Client: The target is 5-hydroxyisourate hydrolase from Galeoidea: MSAQRLLHIQDHLKIKKNNFPDHKMSQSPLTTHILNTAQGIPAAHVTVSVVRLEDKAWREIARGVTNSDGRCPGLLTSETFVPGIYKMKFAVDEYWQSLNLASFYPYIEVVFNISDASQKYHIALLLSPFSYSTYRGS

The starting nanobody is: QVQLVESGGGLVQAEGSLRLSCLVSGDLLNALMIGWYRQAPGKQREFVARIILGVMLFYADSVRGRFTISKDNSKKTLYLQMGSLQPEDTAVYYCRLDGAEAYWGQGTQVTVSS

Predicted complex (target, then binder):
Amino acid sequence: MSAQRLLHIQDHLKIKKNNFPDHKMSQSPLTTHILNTAQGIPAAHVTVSVVRLEDKAWREIARGVTNSDGRCPGLLTSETFVPGIYKMKFAVDEYWQSLNLASFYPYIEVVFNISDASQKYHIALLLSPFSYSTYRGS
Amino acid sequence: QVQLVESGGGLVQAEGSLRLSCLVSGDLLNALMIGWYRQAPGKQREFVARIILGVMLFYADSVRGRFTISKDNSKKTLYLQMGSLQPEDTAVYYCRLDGAEAYWGQGTQVTVSS
């Protein structure tokens, strides 16, 4: 009885038939959210890659494309997330071109250090054609 | 845990007004992006209005000039003042909070009679 009610509610809220974060998706230790602050919308379809510094070279450990919410669910797993120096790259030129807007930035890179890989880290990118800001949420 | 509770929906005549409220737990009203969406029967959920960085207000074209989004931090409440309502505004209205994770409320029904 209660399981059927939960399924009914979940069907009504179609985006969240798993409205509880999926264990793997909600447990991603590194997440991002890109907002187009010039237009007030999430930035969908931005290619995001994550690299980690290993033996003096960058190794790609994740790649994704932002969804309609401007997020990359399940970008990393806890198994691959270790302390180190990371770089997140945002391919923003294709995004602006798809909107027929010129931008100063062909891509954006945010470099950060992870000392405690048991925590979760959220990298917000506030994006406009000629400016960006980034900050760490938790 | 995050809780979003919408209220203020109901039946209203065309050209009427309603104010929707969304009570938000904790300090989450200051999340990076907060706002309202709606879903009409048989249609996809669509954006209505949002506040970015607590101060930048954005509206869907279909509601600009008729709807006003606002918040009251002391009451931990997000509002949607809806004016000049039309039958096509009939939908379930949802508040949404976007911090590190996204959260939805359960929705409140708004029905605009002709």

Consultant: All the structures and binding effects we discuss are computed predictions, not laboratory measurements.

Client: Numbering sequentially along each chain, round one mutates the nanobody's aspartate 98 to threonine. Which way does binding move?

Consultant: Downward: predicted binding deteriorates. Asp98, in CDR3, rests against target His33 and forms a salt bridge with target Arg71. Threonine only grazes them, and although the pose shifts to bring binder Met33 against target Pro42, the starting design remains our template.

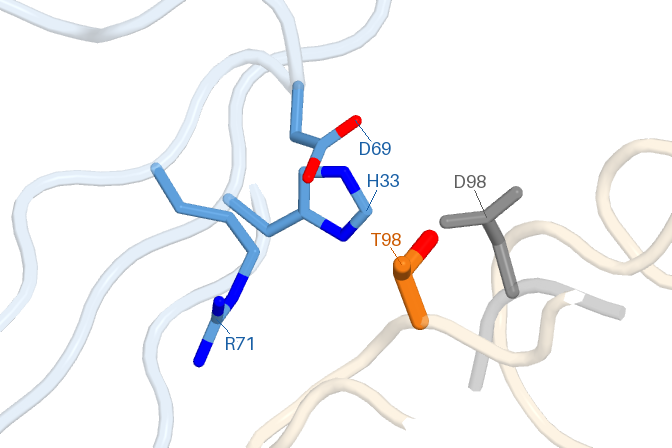
Aspartate 98 to threonine, with the old side chain gray, the new one orange, and target His33, Asp69 and Arg71 blue. Only one of the repeated predictions is pictured each time, with dashes for its possible hydrogen bonds; some don't hold up in repeat predictions, and the text doesn't count them.

Client: Does aspartate 98 to asparagine reduce binding?

Consultant: Yes, predicted binding falls sharply, and no reliable pose emerges. Asparagine is nearly the same shape but neutral, which suggests that the negative charge facing target Arg71 matters.

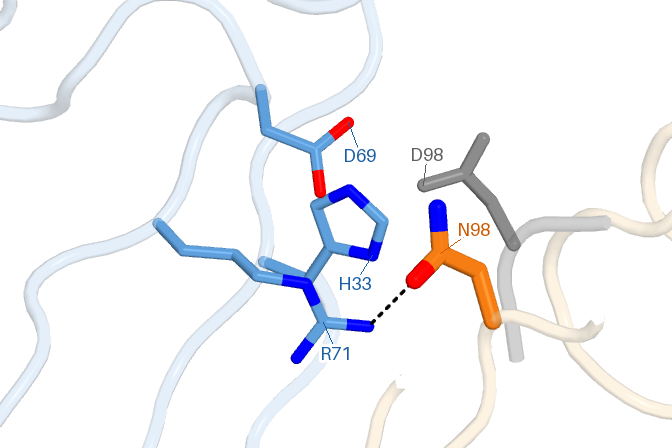
Aspartate 98 to asparagine, beside target His33, Asp69 and Arg71.

Client: Suppose I claim that aspartate 98 to asparagine plus alanine 100 to glycine beats the template. Do you agree?

Consultant: I disagree; it is predicted to bind far worse, with no dependable pose. In the template, CDR3's Ala100 touches target His122 and hydrogen-bonds through its backbone to target Arg71. Asparagine alone already does great harm, so glycine's share is unclear.

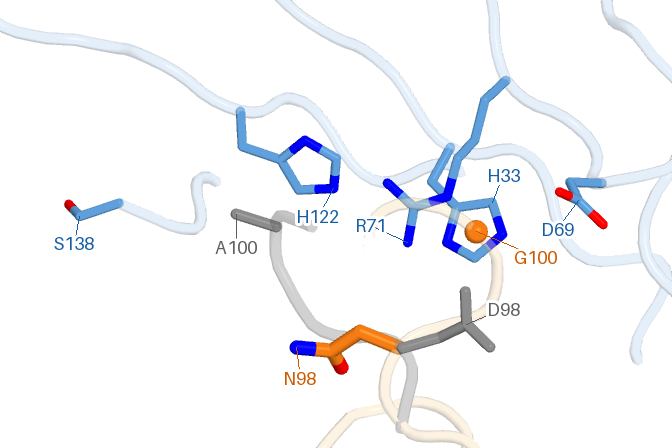
Alanine 100 to glycine and aspartate 98 to asparagine, overlaid on the template pose near target His33, Arg71 and His122.

Client: Should glutamate 101 to proline go into affinity maturation?

Consultant: No; it seems to undermine predicted binding severely. Glu101 in CDR3 only brushes target Ser26, Arg71 and Lys120, so lost contacts hardly explain why the variant cannot be placed reliably. Proline may distort the loop.

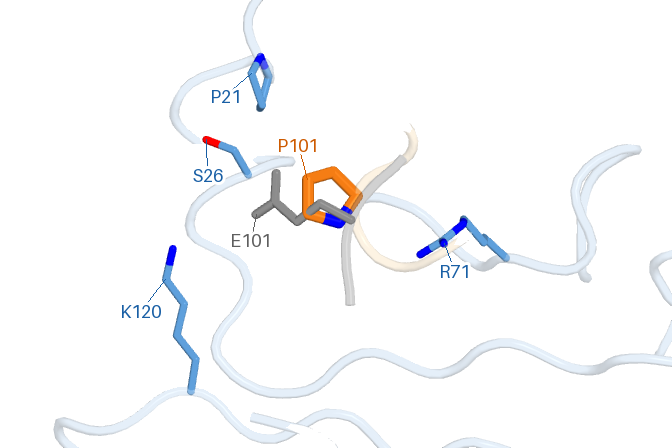
Glutamate 101 to proline, overlaid on the template pose near target Ser26, Arg71 and Lys120.

Client: Where does binding go with arginine 96 to leucine plus glycine 99 to phenylalanine?

Consultant: Steeply downward in the predictions, leaving the pose uncertain. In CDR3, Arg96 forms a salt bridge with target Asp69, and the Gly99 backbone hydrogen-bonds to target Arg71. Losing the charge, adding a bulky ring, or both could be responsible.

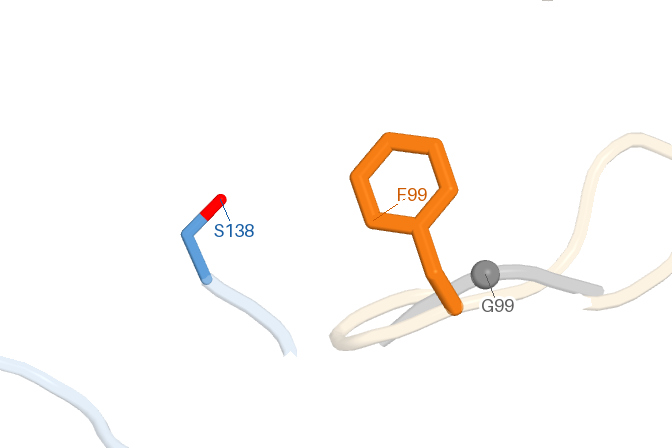
Glycine 99 to phenylalanine, beside target Ser138.

Client: Does leucine 53 to isoleucine with glycine 99 to methionine reduce binding?

Consultant: No, it increases predicted binding, and this becomes the template. The pose shifts, with Ile53 in CDR2 lying against target Leu126 as leucine does. Met99 keeps the backbone bond to target Arg71 and adds contact with target Ser138. That flexible side chain plausibly helps, but neither mutation is tested alone.

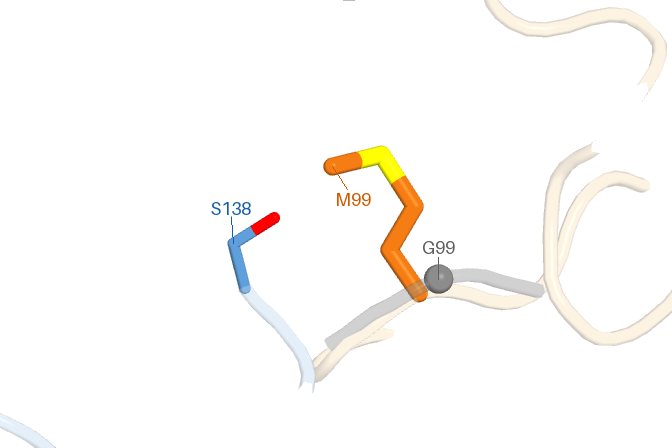
Glycine 99 to methionine near target Ser138, with the old binder overlaid on the new pose.

Client: My claim for this round: arginine 96 to tyrosine makes a better binder. Agree or disagree?

Consultant: Disagree; modelled binding is far worse, with no trustworthy pose. Arg96 sits near the like charge of target Arg71, but its salt bridge to target Asp69, which tyrosine cannot make, seems to outweigh any repulsion.

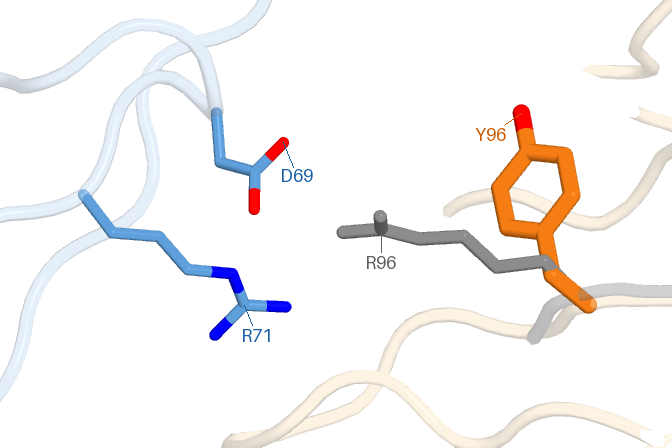
Arginine 96 to tyrosine, overlaid on the template pose near target Asp69 and Arg71.

Client: Should arginine 96 to glycine be carried forward?

Consultant: No; it is expected to undermine binding badly, and again the pose is unresolved. Small and large neutral replacements both fare poorly, pointing to the lost pairing with target Asp69 more than to crowding.

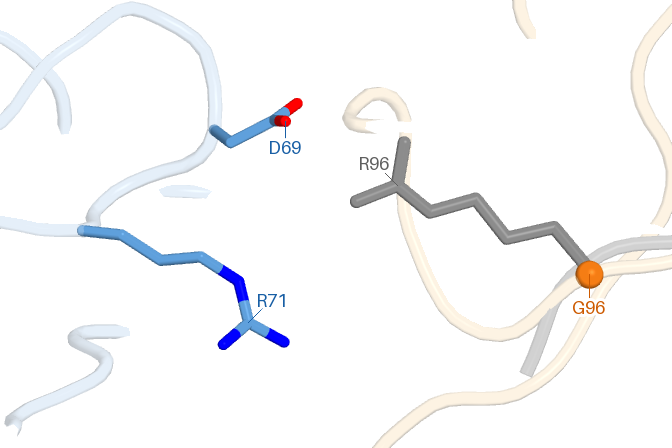
Arginine 96 to glycine, overlaid on the template pose near target Asp69 and Arg71.

Client: In which direction does phenylalanine 58 to leucine take binding?

Consultant: Downward: computed binding deteriorates greatly. The Phe58 ring in CDR2 lies across target Gln39 and Gly40. Leucine, in a shifted pose, keeps only Gly40, perhaps because a branched side chain covers this surface less well than a flat ring.

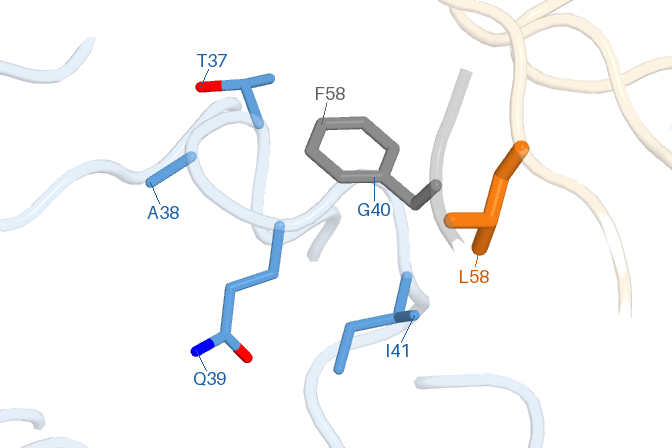
Phenylalanine 58 to leucine, beside target Thr37, Gln39 and Gly40.

Client: Does phenylalanine 58 to aspartate with glutamate 101 to asparagine weaken binding?

Consultant: Yes, by a large predicted margin, and no credible pose remains. Glu101 only skims the target, so losing the ring over target Gln39 and Gly40 is the likelier cause, though this round cannot separate them.

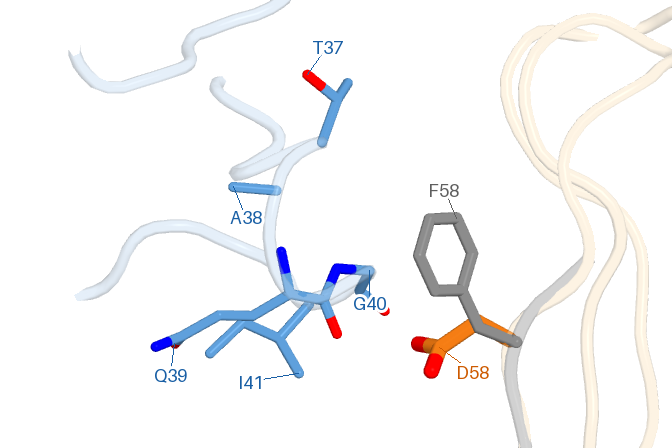
Phenylalanine 58 to aspartate, overlaid on the template pose near target Gln39 and Gly40.

Client: Would you agree that arginine 50 to lysine improves on the template?

Consultant: No, it is predicted to bind far worse. Lysine preserves this CDR2 position's hydrogen bond to the target Gly40 backbone, but the pose moves: binder Met33 loses target Leu35, and binder Ile52 loses Gly40. Arginine's longer reach may hold the geometry those contacts need.

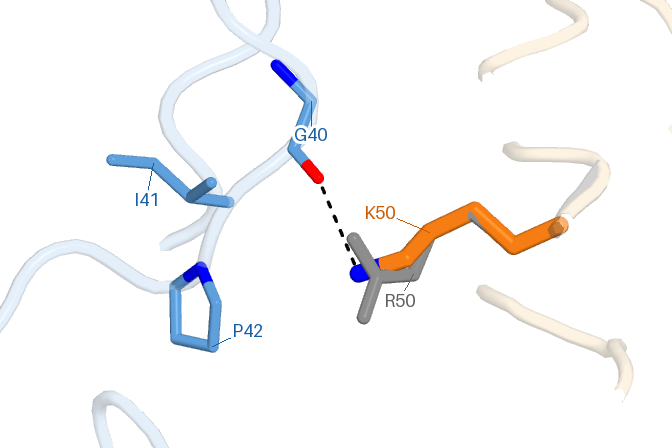
Arginine 50 to lysine near target Gly40, Ile41 and Pro42, with the old binder overlaid on the new pose.

Client: Does valine 55 to isoleucine belong in affinity maturation?

Consultant: Yes; it seems to boost predicted binding, and it joins the template. The pose shifts, but neither side chain at this CDR2 position touches the target consistently, so contacts do not explain the gain.

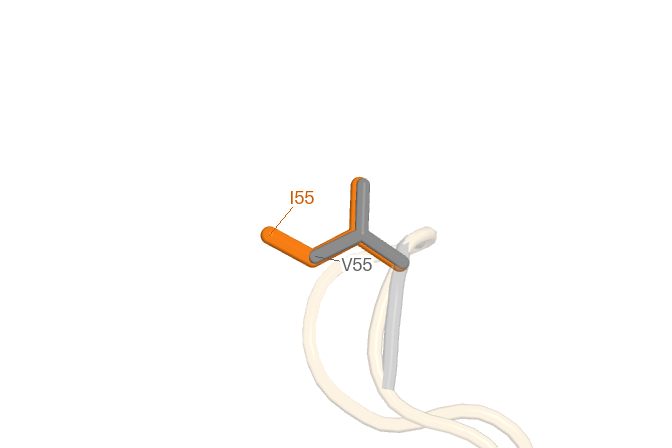
Valine 55 to isoleucine, with the old binder overlaid on the new pose and no target residue near enough to draw.

Client: Which way does tyrosine 103 to glycine move binding?

Consultant: Far downward, by prediction, with no reliable placement. Tyr103, at the end of CDR3, makes no lasting target contact, so the cause is unclear. Glycine might leave the loop less well supported.

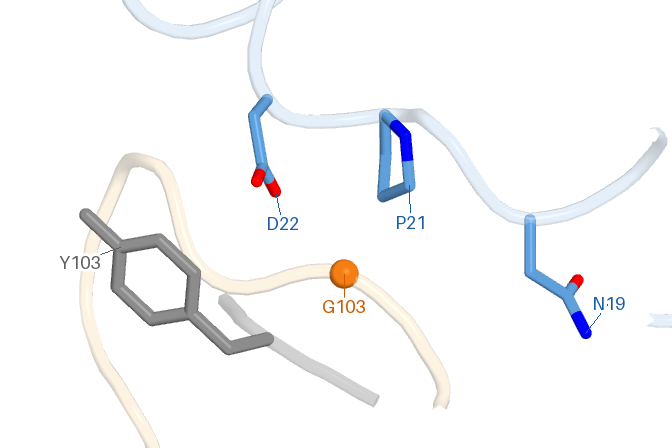
Tyrosine 103 to glycine, overlaid on the template pose near target Asn19, Pro21 and Asp22.

Client: Does methionine 33 to asparagine with alanine 100 to histidine reduce binding?

Consultant: Yes, modelled binding drops heavily. In CDR1, Asn33 scarcely reaches target Leu35, which methionine lies against. His100 retains alanine's contact with target His122 and its backbone bonds to target Arg71 and Ser138, while the shifted pose brings binder Leu32 onto target Leu126. Lost hydrophobic contact may be the cause, but histidine's bulk could contribute.

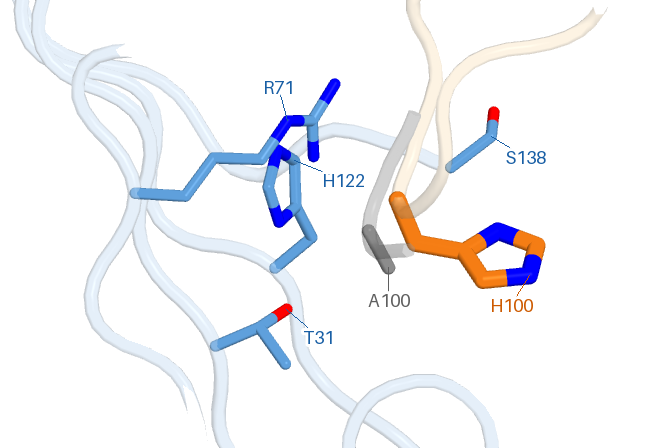
Alanine 100 to histidine, beside target Thr31, Arg71, His122 and Ser138.

Client: Say I claim that phenylalanine 58 to histidine gives a better binder. Agreed?

Consultant: I disagree; predicted binding is much worse. In a shifted pose, histidine hydrogen-bonds to the target Gly40 backbone but gives up the close fit over Gln39 and Gly40. A smaller, polar ring seems a poor substitute.

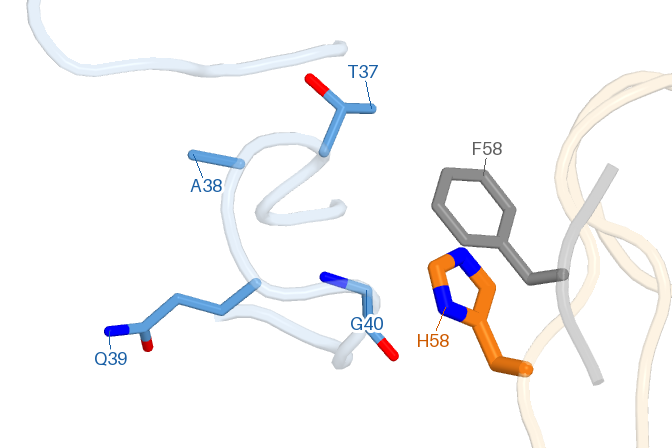
Phenylalanine 58 to histidine, beside target Thr37, Gln39 and Gly40.

Client: Should leucine 32 to aspartate go forward?

Consultant: Yes; it seems to boost computed binding and enters the template. Leu32, in CDR1, nestles against target His33, Leu35, Ala124 and Tyr135. Aspartate stays against His33 and hydrogen-bonds to target His33, His122 and Tyr135, whose polar groups apparently suit a carboxylate. As the pose adjusts, binder Ile53 meets target Tyr135, and binder Glu101 hydrogen-bonds to target Gln27.

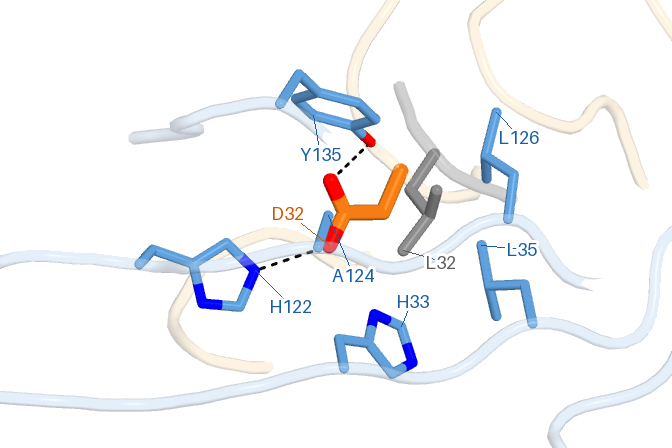
Leucine 32 to aspartate, beside target His33, Leu35, His122 and Tyr135.

Client: What direction does binding take with phenylalanine 58 to leucine plus tyrosine 103 to phenylalanine?

Consultant: Downward: predicted binding deteriorates greatly. Leu58 again loses target Gln39, the pose moves, and binder Glu101 loses its bond to target Gln27. Position 103 still has no consistent contact. Leu58 is harmful alone on an earlier template, so it may suffice to explain this.

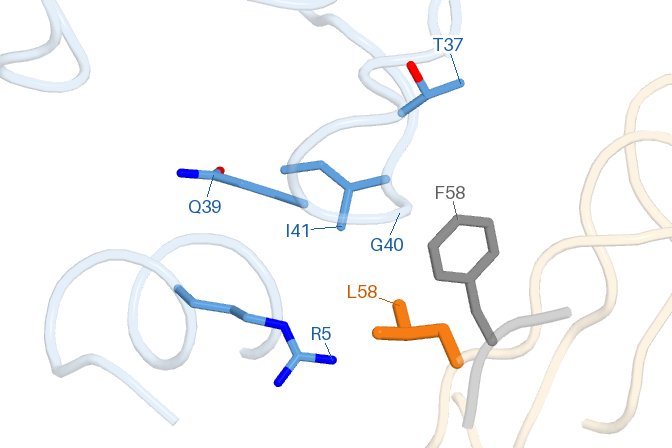
Phenylalanine 58 to leucine, beside target Arg5, Gln39 and Gly40.

Client: Which design comes out best overall?

Consultant: The one combining leucine 32 to aspartate, leucine 53 to isoleucine, valine 55 to isoleucine and glycine 99 to methionine. It is predicted to bind far better than the start, with a confidently modelled interface: QVQLVESGGGLVQAEGSLRLSCLVSGDLLNADMIGWYRQAPGKQREFVARIIIGIMLFYADSVRGRFTISKDNSKKTLYLQMGSLQPEDTAVYYCRLDMAEAYWGQGTQVTVSS

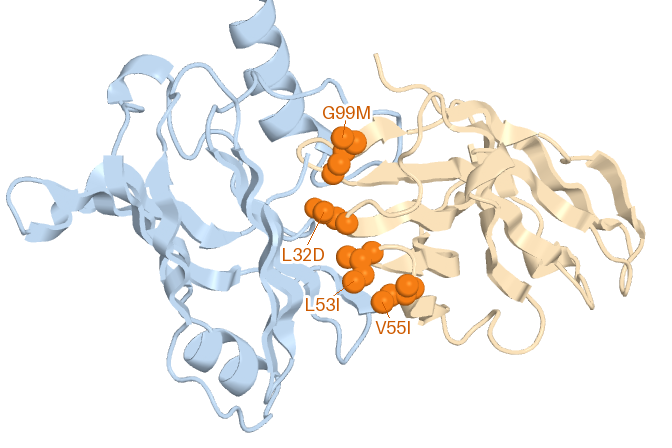
The final complex, with the target pale blue, the binder pale orange and side chains that differ from the start as orange spheres.

Client: So what does this target want from a binder?

Consultant: The predictions favor complementary charges in CDR3, with Arg96 facing target Asp69 and Asp98 facing target Arg71, alongside backbone bonds from binder positions 99 and 100. In CDR1, they favor aspartate at 32 to hydrogen-bond with target His33, His122 and Tyr135, and probably a hydrophobic residue at 33 against target Leu35. In CDR2, they favor arginine at 50 for the target Gly40 backbone and phenylalanine at 58 across target Gln39 and Gly40. Binder Ile53 and Met99 are supported only as a pair, and Ile55 helps for reasons that remain unclear.

They argue against neutralizing binder position 96 or 98, placing proline at 101 or glycine at 103, and assuming that similar side chains are interchangeable: even lysine at 50 and leucine at 58 carry large predicted costs.